# Nanobody substitutions against an EcoEI R protein C-terminal domain-containing protein

The target is an EcoEI R protein C-terminal domain-containing protein from Photobacterium.

Target sequence: MNIILIARRLSRPCSTHGNDVILLSYLKTIKDELGVLAEEKKLSNLLKNEYENILNEIAGYEFMSEKERHLKFIGFGNRVESVVEQLINITT

Starting nanobody, numbered sequentially: DVQLQASGGGSVQAGGSLRLSCVASQNLPRITFLGWYRQVPGSQRERVALIAVTKPFYAGSVEGRFTISRDNAKNSIYLQMNNLKPEDSAVYYCRADYRRDYWGQGTQVTVSS

Folding the sequences together gives this model.
Amino acid sequence: MNIILIARRLSRPCSTHGNDVILLSYLKTIKDELGVLAEEKKLSNLLKNEYENILNEIAGYEFMSEKERHLKFIGFGNRVESVVEQLINITT
Amino acid sequence: DVQLQASGGGSVQAGGSLRLSCVASQNLPRITFLGWYRQVPGSQRERVALIAVTKPFYAGSVEGRFTISRDNAKNSIYLQMNNLKPEDSAVYYCRADYRRDYWGQGTQVTVSS
Repeated sequence: MNIILIARRLSRPCSTHGNDVILLSYLKTIKDELGVLAEEKKLSNLLKNEYENILNEIAGYEFMSEKERHLKFIGFGNRVESVVEQLINITT
Repeated sequence: DVQLQASGGGSVQAGGSLRLSCVASQNLPRITFLGWYRQVPGSQRERVALIAVTKPFYAGSVEGRFTISRDNAKNSIYLQMNNLKPEDSAVYYCRADYRRDYWGQGTQVTVSS
């Protein structure tokens, strides 16, 4: 699982610059891997809300212009990394 | 594998309404992205609407006229299309995105002036 590496790449402005195919691939991986990490866990309301916000934002990708996609997802990797860390720390 | 069955297309006059339905062969997880796309012969399939966990998104050309919804109890997604225009004529395809893309077979919508 390389979701932390992908999240860190999204935190760097130039890693997906001008390359929507790479950005789409990263967003797809994040969606799928977060689903795996969250599976069978009891999420606090705050964590559940941020997790769902991330999914809703990923879903909107195709409806954005290229400029909007690059602006919208600045800092997105840091939010993903935070959610991953919280999910990993939930004892089951 | 998930099978998607689209229905509800037909012919209507401009200004009319149609409701498209798409039924999945099995339950789709809440995190599944569900959408409607449309295609006119000779063109690329274009996105019309998508619903994620709770939030719908629309193409600008249909915003305010179309409404996407999901009913998890019935394994179904819907597209309510109001104030239809001739340029809305197309084959409409439903899509489910969970690990891979699943596509319905399409349903024809024809809007006459």

Nothing here was made or measured; all structures and binding effects are predictions.

## Trial 1: A52D and Y58L

In the binder's CDR2, A52 rested against target N56, while Y58 grazed target F63. For the A52D/Y58L variant, the interface was predicted to bind far worse. The binder could not be placed reliably, so contacts offered no explanation.

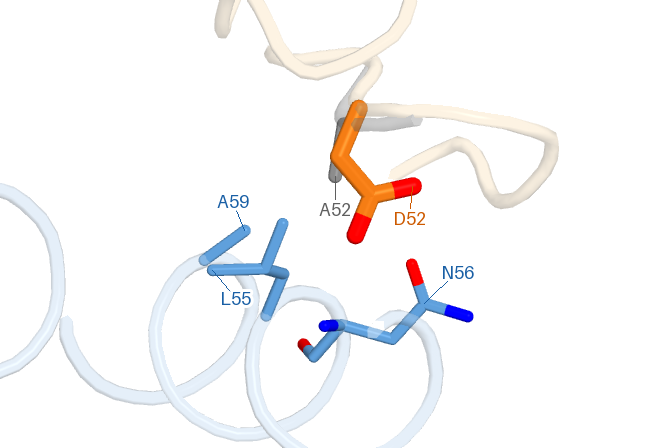
A52D near target L55, N56 and A59, with the old side chain gray, the new orange and target residues blue. Here and below, any dashes link polar atoms that lie close in one sampled model; some don't hold up in repeat predictions, and the text doesn't count them.

## Trial 2: V53L

V53 in CDR2 touched target E52 and L55, and its backbone hydrogen-bonded to target N56. Once V53L was introduced, the binder was predicted to be tighter and became the running best. Leucine kept only the L55 contact, while binder R99 gained a backbone hydrogen bond to target D32. With several contacts lost, the cause was unclear.

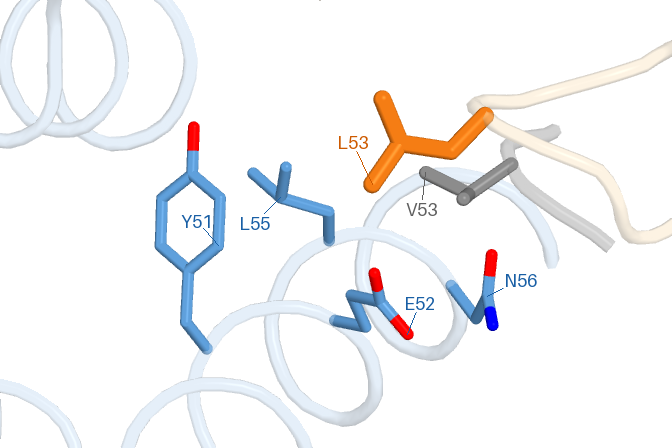
V53L beside target Y51, E52, L55 and N56.

## Trial 3: F57S and R100Y

F57 in CDR2 covered target A59, G60 and F63; R100 in CDR3 brushed target K28. Computationally, the binder carrying F57S and R100Y bound very unfavorably compared with the running best. Serine reached only F63, and tyrosine found no stable partner. Uncovering the nonpolar patch probably hurt, though the substitutions were not separated.

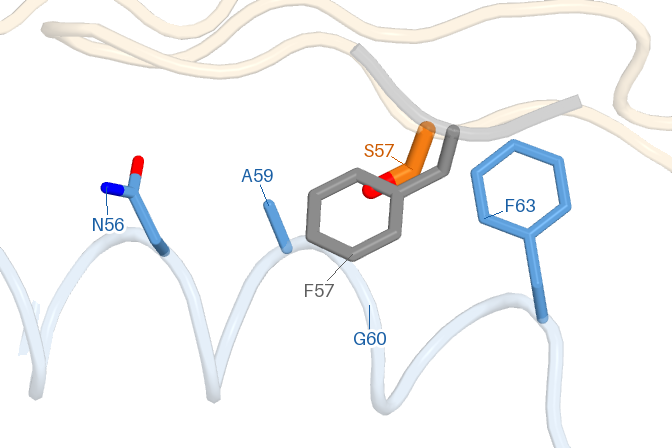
F57S beside target N56, A59, G60 and F63.

## Trial 4: I31Y and Y98L

I31 in CDR1 contacted target K31, G35 and L55, and Y98 in CDR3 leaned on target D32. With I31Y and Y98L, the modelled interface bound better, and both were carried forward. The new tyrosine lay against target D32 and G35, while leucine skimmed target K28, K31 and D32. Glycine leaves a helix surface open, which may suit a flat ring.

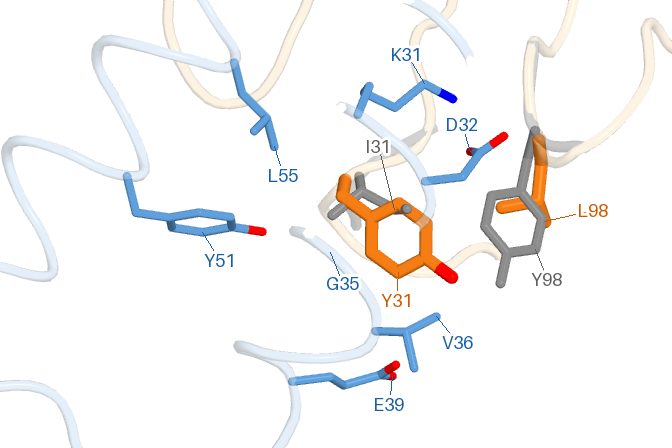
I31Y and Y98L near target K31, D32, G35 and L55.

## Trial 5: Y31I

Y31I restored isoleucine in place of the ring on target D32 and G35. The change gave a much weaker predicted binder. Isoleucine made only glancing contacts, and binder R99 lost its bonds to target D32 and E33. This pointed to tyrosine as the likely source of the previous gain, perhaps partly by steadying CDR3.

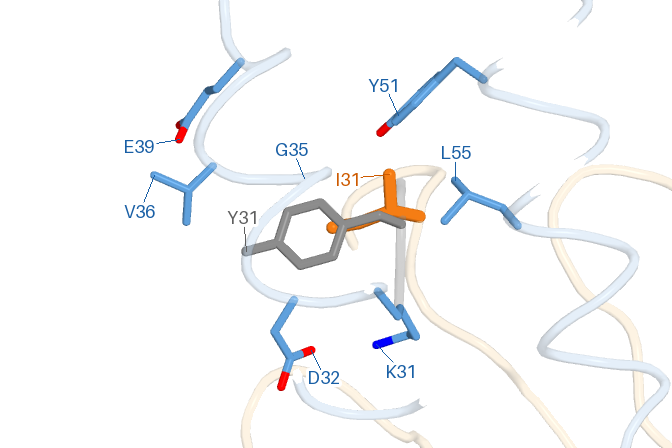
Y31I near target K31, D32, G35, Y51 and L55.

## Trial 6: L53V

Binder L53, now touching target Y51, E52 and L55, was returned to valine. Computationally, the L53V binder bound comparably to the running best, which kept leucine. Valine contacted E52 and L55 and recovered the backbone hydrogen bond to target N56. Leucine's earlier advantage apparently depended on the surrounding sequence.

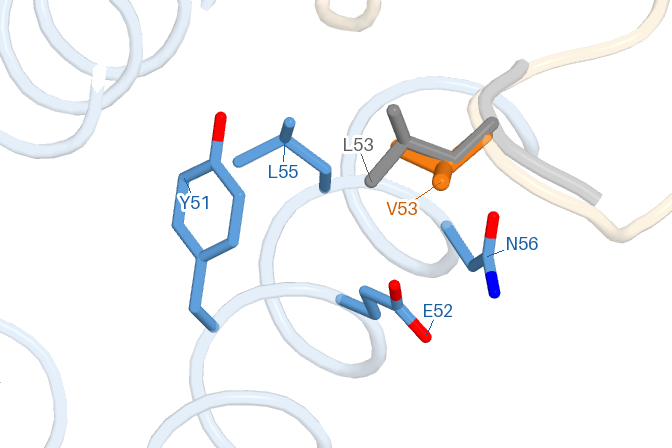
L53V beside target Y51, E52, L55 and N56.

## Trial 7: L50R and T54D

In CDR2, L50 sat against target A59 and F63, and T54 hydrogen-bonded to target N56. For the L50R/T54D variant, the interface was predicted to bind better, making it the running best. Arginine preserved leucine's contacts, adding a hydrogen bond to the A59 backbone and a salt bridge with target E62. Aspartate had no lasting contact. Arginine's nonpolar stem and charged tip plausibly suited this mixed surface, though neither substitution was tried alone.

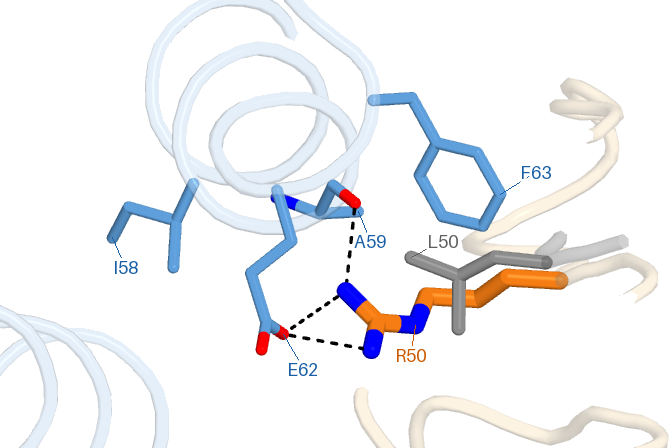
L50R beside target I58, A59, E62 and F63.

## Trial 8: R50G

R50G removed the binder side chain that engaged target A59, E62 and F63. Once it was introduced, the binder was expected to be weaker, so arginine stayed. Glycine scarcely reached F63, and framework R47 also lost its salt bridge with E62. Binder R95 picked up E62, apparently without making up the loss.

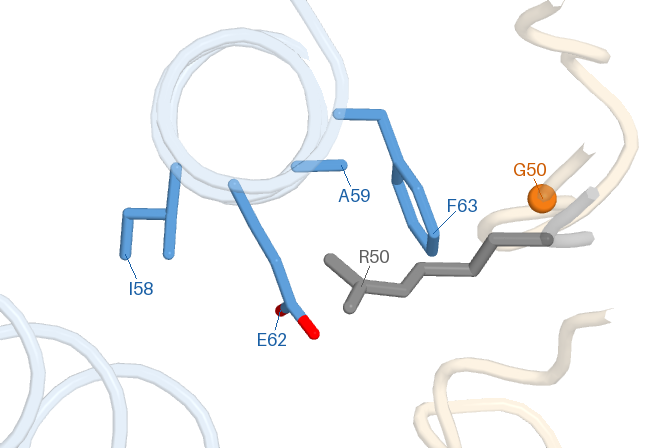
R50G beside target I58, A59, E62 and F63.

## Trial 9: F33E and A52M

F33 in CDR1 nestled among target K31, L55, I58 and A59; binder A52 lightly touched target N56 and A59. Computationally, the binder carrying F33E and A52M bound far less favorably than the running best. Glutamate retained only K31 and A59, while methionine reached K31, L55 and A59. A charge on this largely hydrophobic patch was a likely cost, but methionine may also have crowded it.

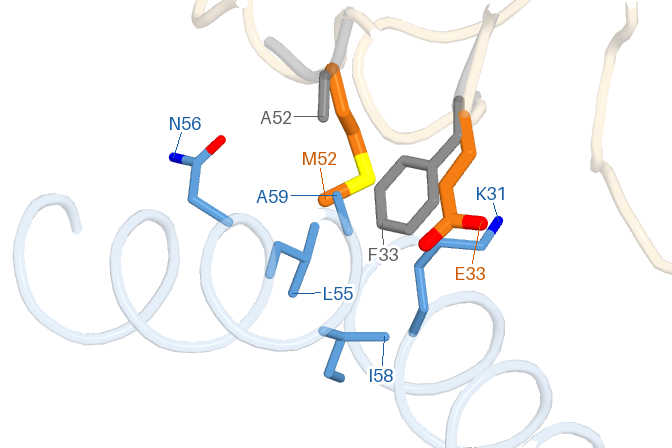
F33E and A52M near target K31, L55, N56, I58 and A59.

## Trial 10: Y58M

Binder Y58 had only marginal contact with target F63. For the Y58M variant, predicted binding was about the same, and tyrosine stayed. Methionine was equally peripheral, suggesting that this position contributed little directly.

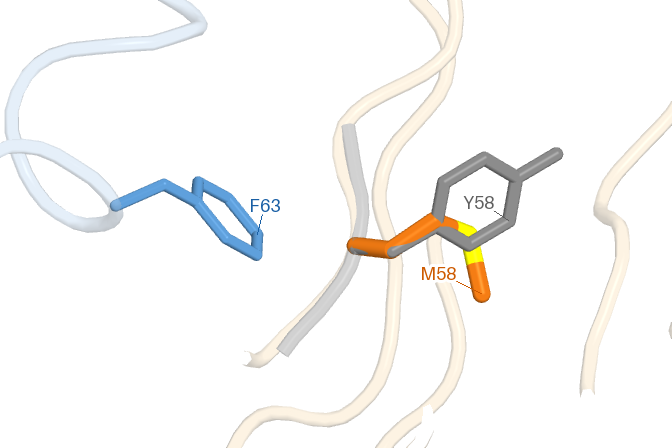
Y58M beside target F63.

## Trial 11: R30S

R30 in CDR1 formed a salt bridge with target E52. With R30S, the modelled binder was neither tighter nor weaker, and arginine was retained. Serine made no steady contact. Exposed salt bridges often add little because water competes for both charges, which may have applied here.

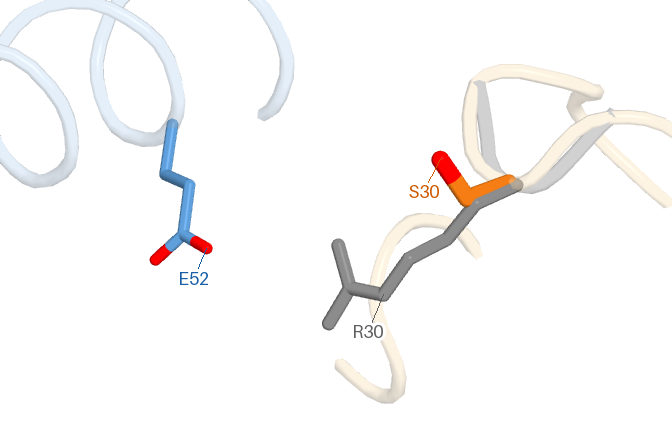
R30S near target E52.

## Trial 12: Y31T and F33E

Binder Y31 covered target D32 and G35, and binder F33 met target K31, L55, I58 and A59. Computationally, the binder carrying Y31T and F33E fell far short of the running best. Threonine touched only L55, glutamate only K31 and A59, and binder D97 and R99 each lost a polar interaction. Removing both rings probably weakened the packing that supported CDR3.

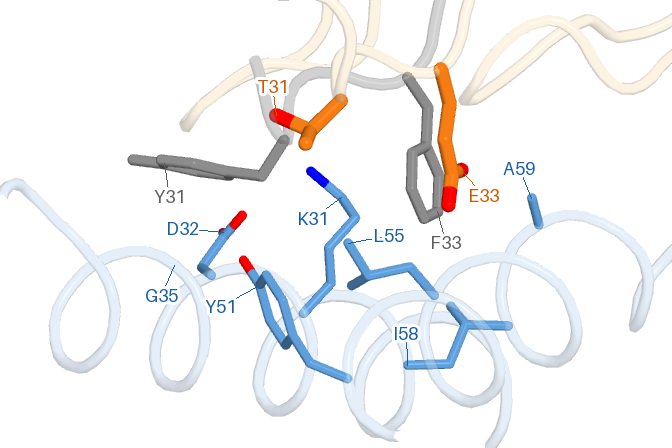
Y31T and F33E near target K31, D32, G35, L55, I58 and A59.

## Trial 13: L53I and F57L

Binder L53 contacted target E52 and L55, while binder F57 spanned target N56, A59, G60 and F63. For the L53I/F57L variant, the interface was predicted to bind worse, and the pair was dropped. Isoleucine kept both contacts, but the leucine at 57 missed N56 and G60, making reduced coverage there the likelier cause.

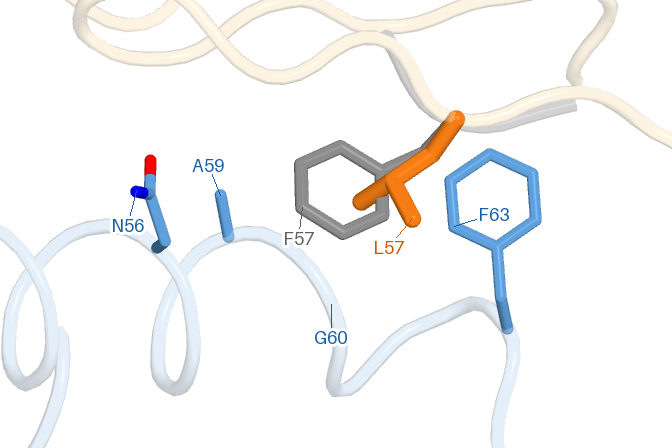
F57L beside target N56, A59, G60 and F63.

## Trial 14: D97N and D101T

In CDR3, D97 formed salt bridges with target K28 and K31 despite lying near the acidic target D32; D101 also paired with K28. Once D97N and D101T were introduced, the binder was predicted to be weaker than the running best. Asparagine kept a backbone hydrogen bond to K31, but the salt bridges vanished. The lysines seemed to favor negative charge, although each aspartate's share remained unknown.

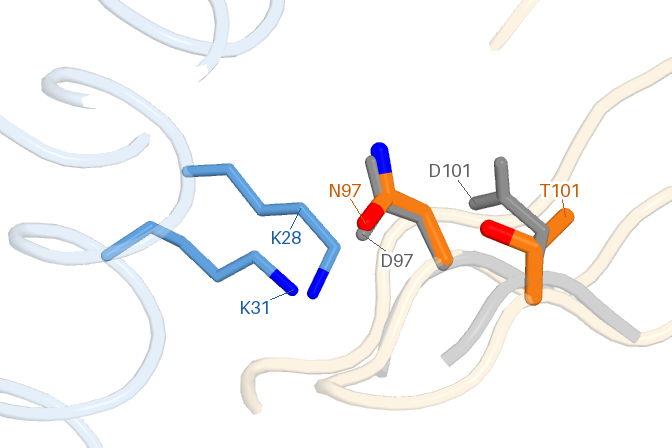
D97N and D101T near target K28 and K31.

## Trial 15: F57E

F57E replaced only the binder ring lying across target N56, A59, G60 and F63. Computationally, this binder bound unfavorably compared with the running best. Glutamate touched just F63. As with serine and leucine, coverage shrank, suggesting that the patch needed a broad nonpolar face.

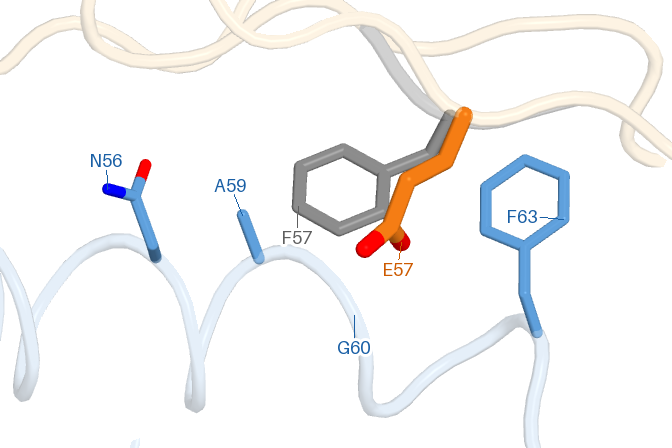
F57E beside target N56, A59, G60 and F63.

## Trial 16: Y31F

Y31F removed the hydroxyl from the binder ring on target D32 and G35. The modelled interface bound no differently, so tyrosine remained. Phenylalanine made the same contacts, implying that the ring mattered more than its hydroxyl.

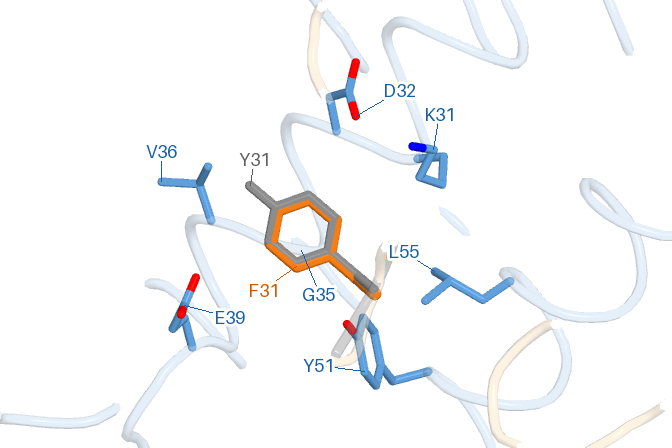
Y31F near target D32, G35, V36 and E39.

## Trial 17: L98F

Binder L98 hydrogen-bonded to target K28 through its backbone. With L98F, the binder was predicted to be about as tight as before, and leucine stayed. Phenylalanine only brushed target K28, K31 and D32, so its extra bulk apparently found little to grip.

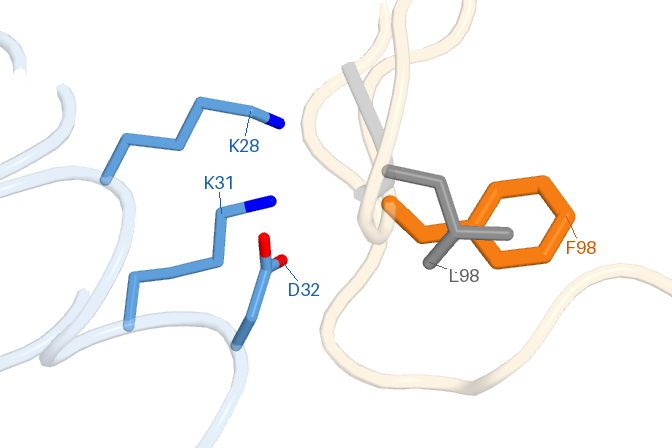
L98F beside target K28, K31 and D32.

## Trial 18: R30Q

R30Q exchanged the binder arginine paired with target E52 for a neutral amide. Computationally, this binder bound comparably to the running best, which stood. Like serine, glutamine had no stable partner, again suggesting a dispensable salt bridge.

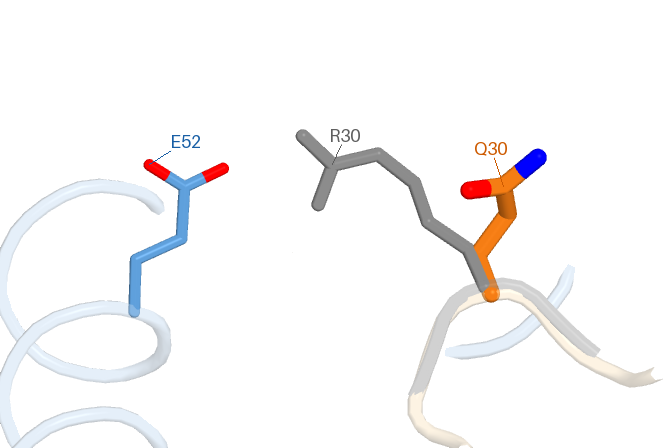
R30Q near target E52.

## What the predictions favor

The best design came from trial 7. It carried I31Y, L50R, V53L, T54D and Y98L, and was predicted to bind far better than the start, with a confidently modelled interface.

Final sequence: DVQLQASGGGSVQAGGSLRLSCVASQNLPRYTFLGWYRQVPGSQRERVARIALDKPFYAGSVEGRFTISRDNAKNSIYLQMNNLKPEDSAVYYCRADLRRDYWGQGTQVTVSS

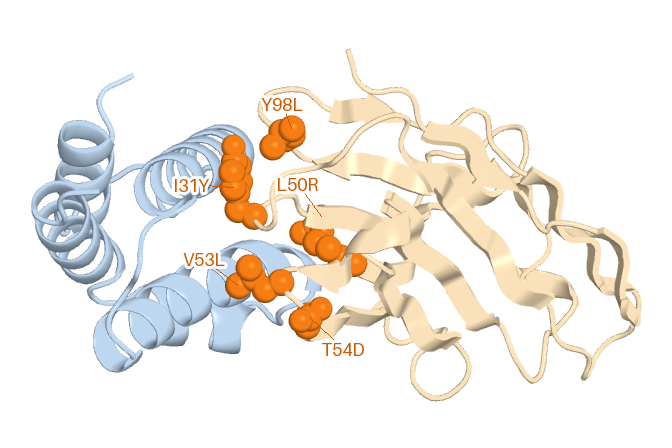
The final complex, with the target pale blue, the binder pale orange and changed side chains as orange spheres.

The predictions favor aromatic rings on this helical target: tyrosine or phenylalanine at binder position 31 over target D32 and G35, and phenylalanine at 57 across target N56, A59, G60 and F63. Binder F33, against target L55 and I58, also appears worth keeping, though it was only replaced alongside other substitutions.

Around these rings, they favor complementary charges: arginine at binder position 50, joining R47 at target E62 and F63, and aspartates at 97 and 101 facing target K28 and K31. Binder positions 30, 53, 58 and 98 look more tolerant.

The changes to avoid are smaller or acidic replacements for the rings, glycine at 50, and neutralizing both CDR3 aspartates. Larger residues at binder position 52 also warrant caution, since both appeared in pairs with much weaker predicted binding.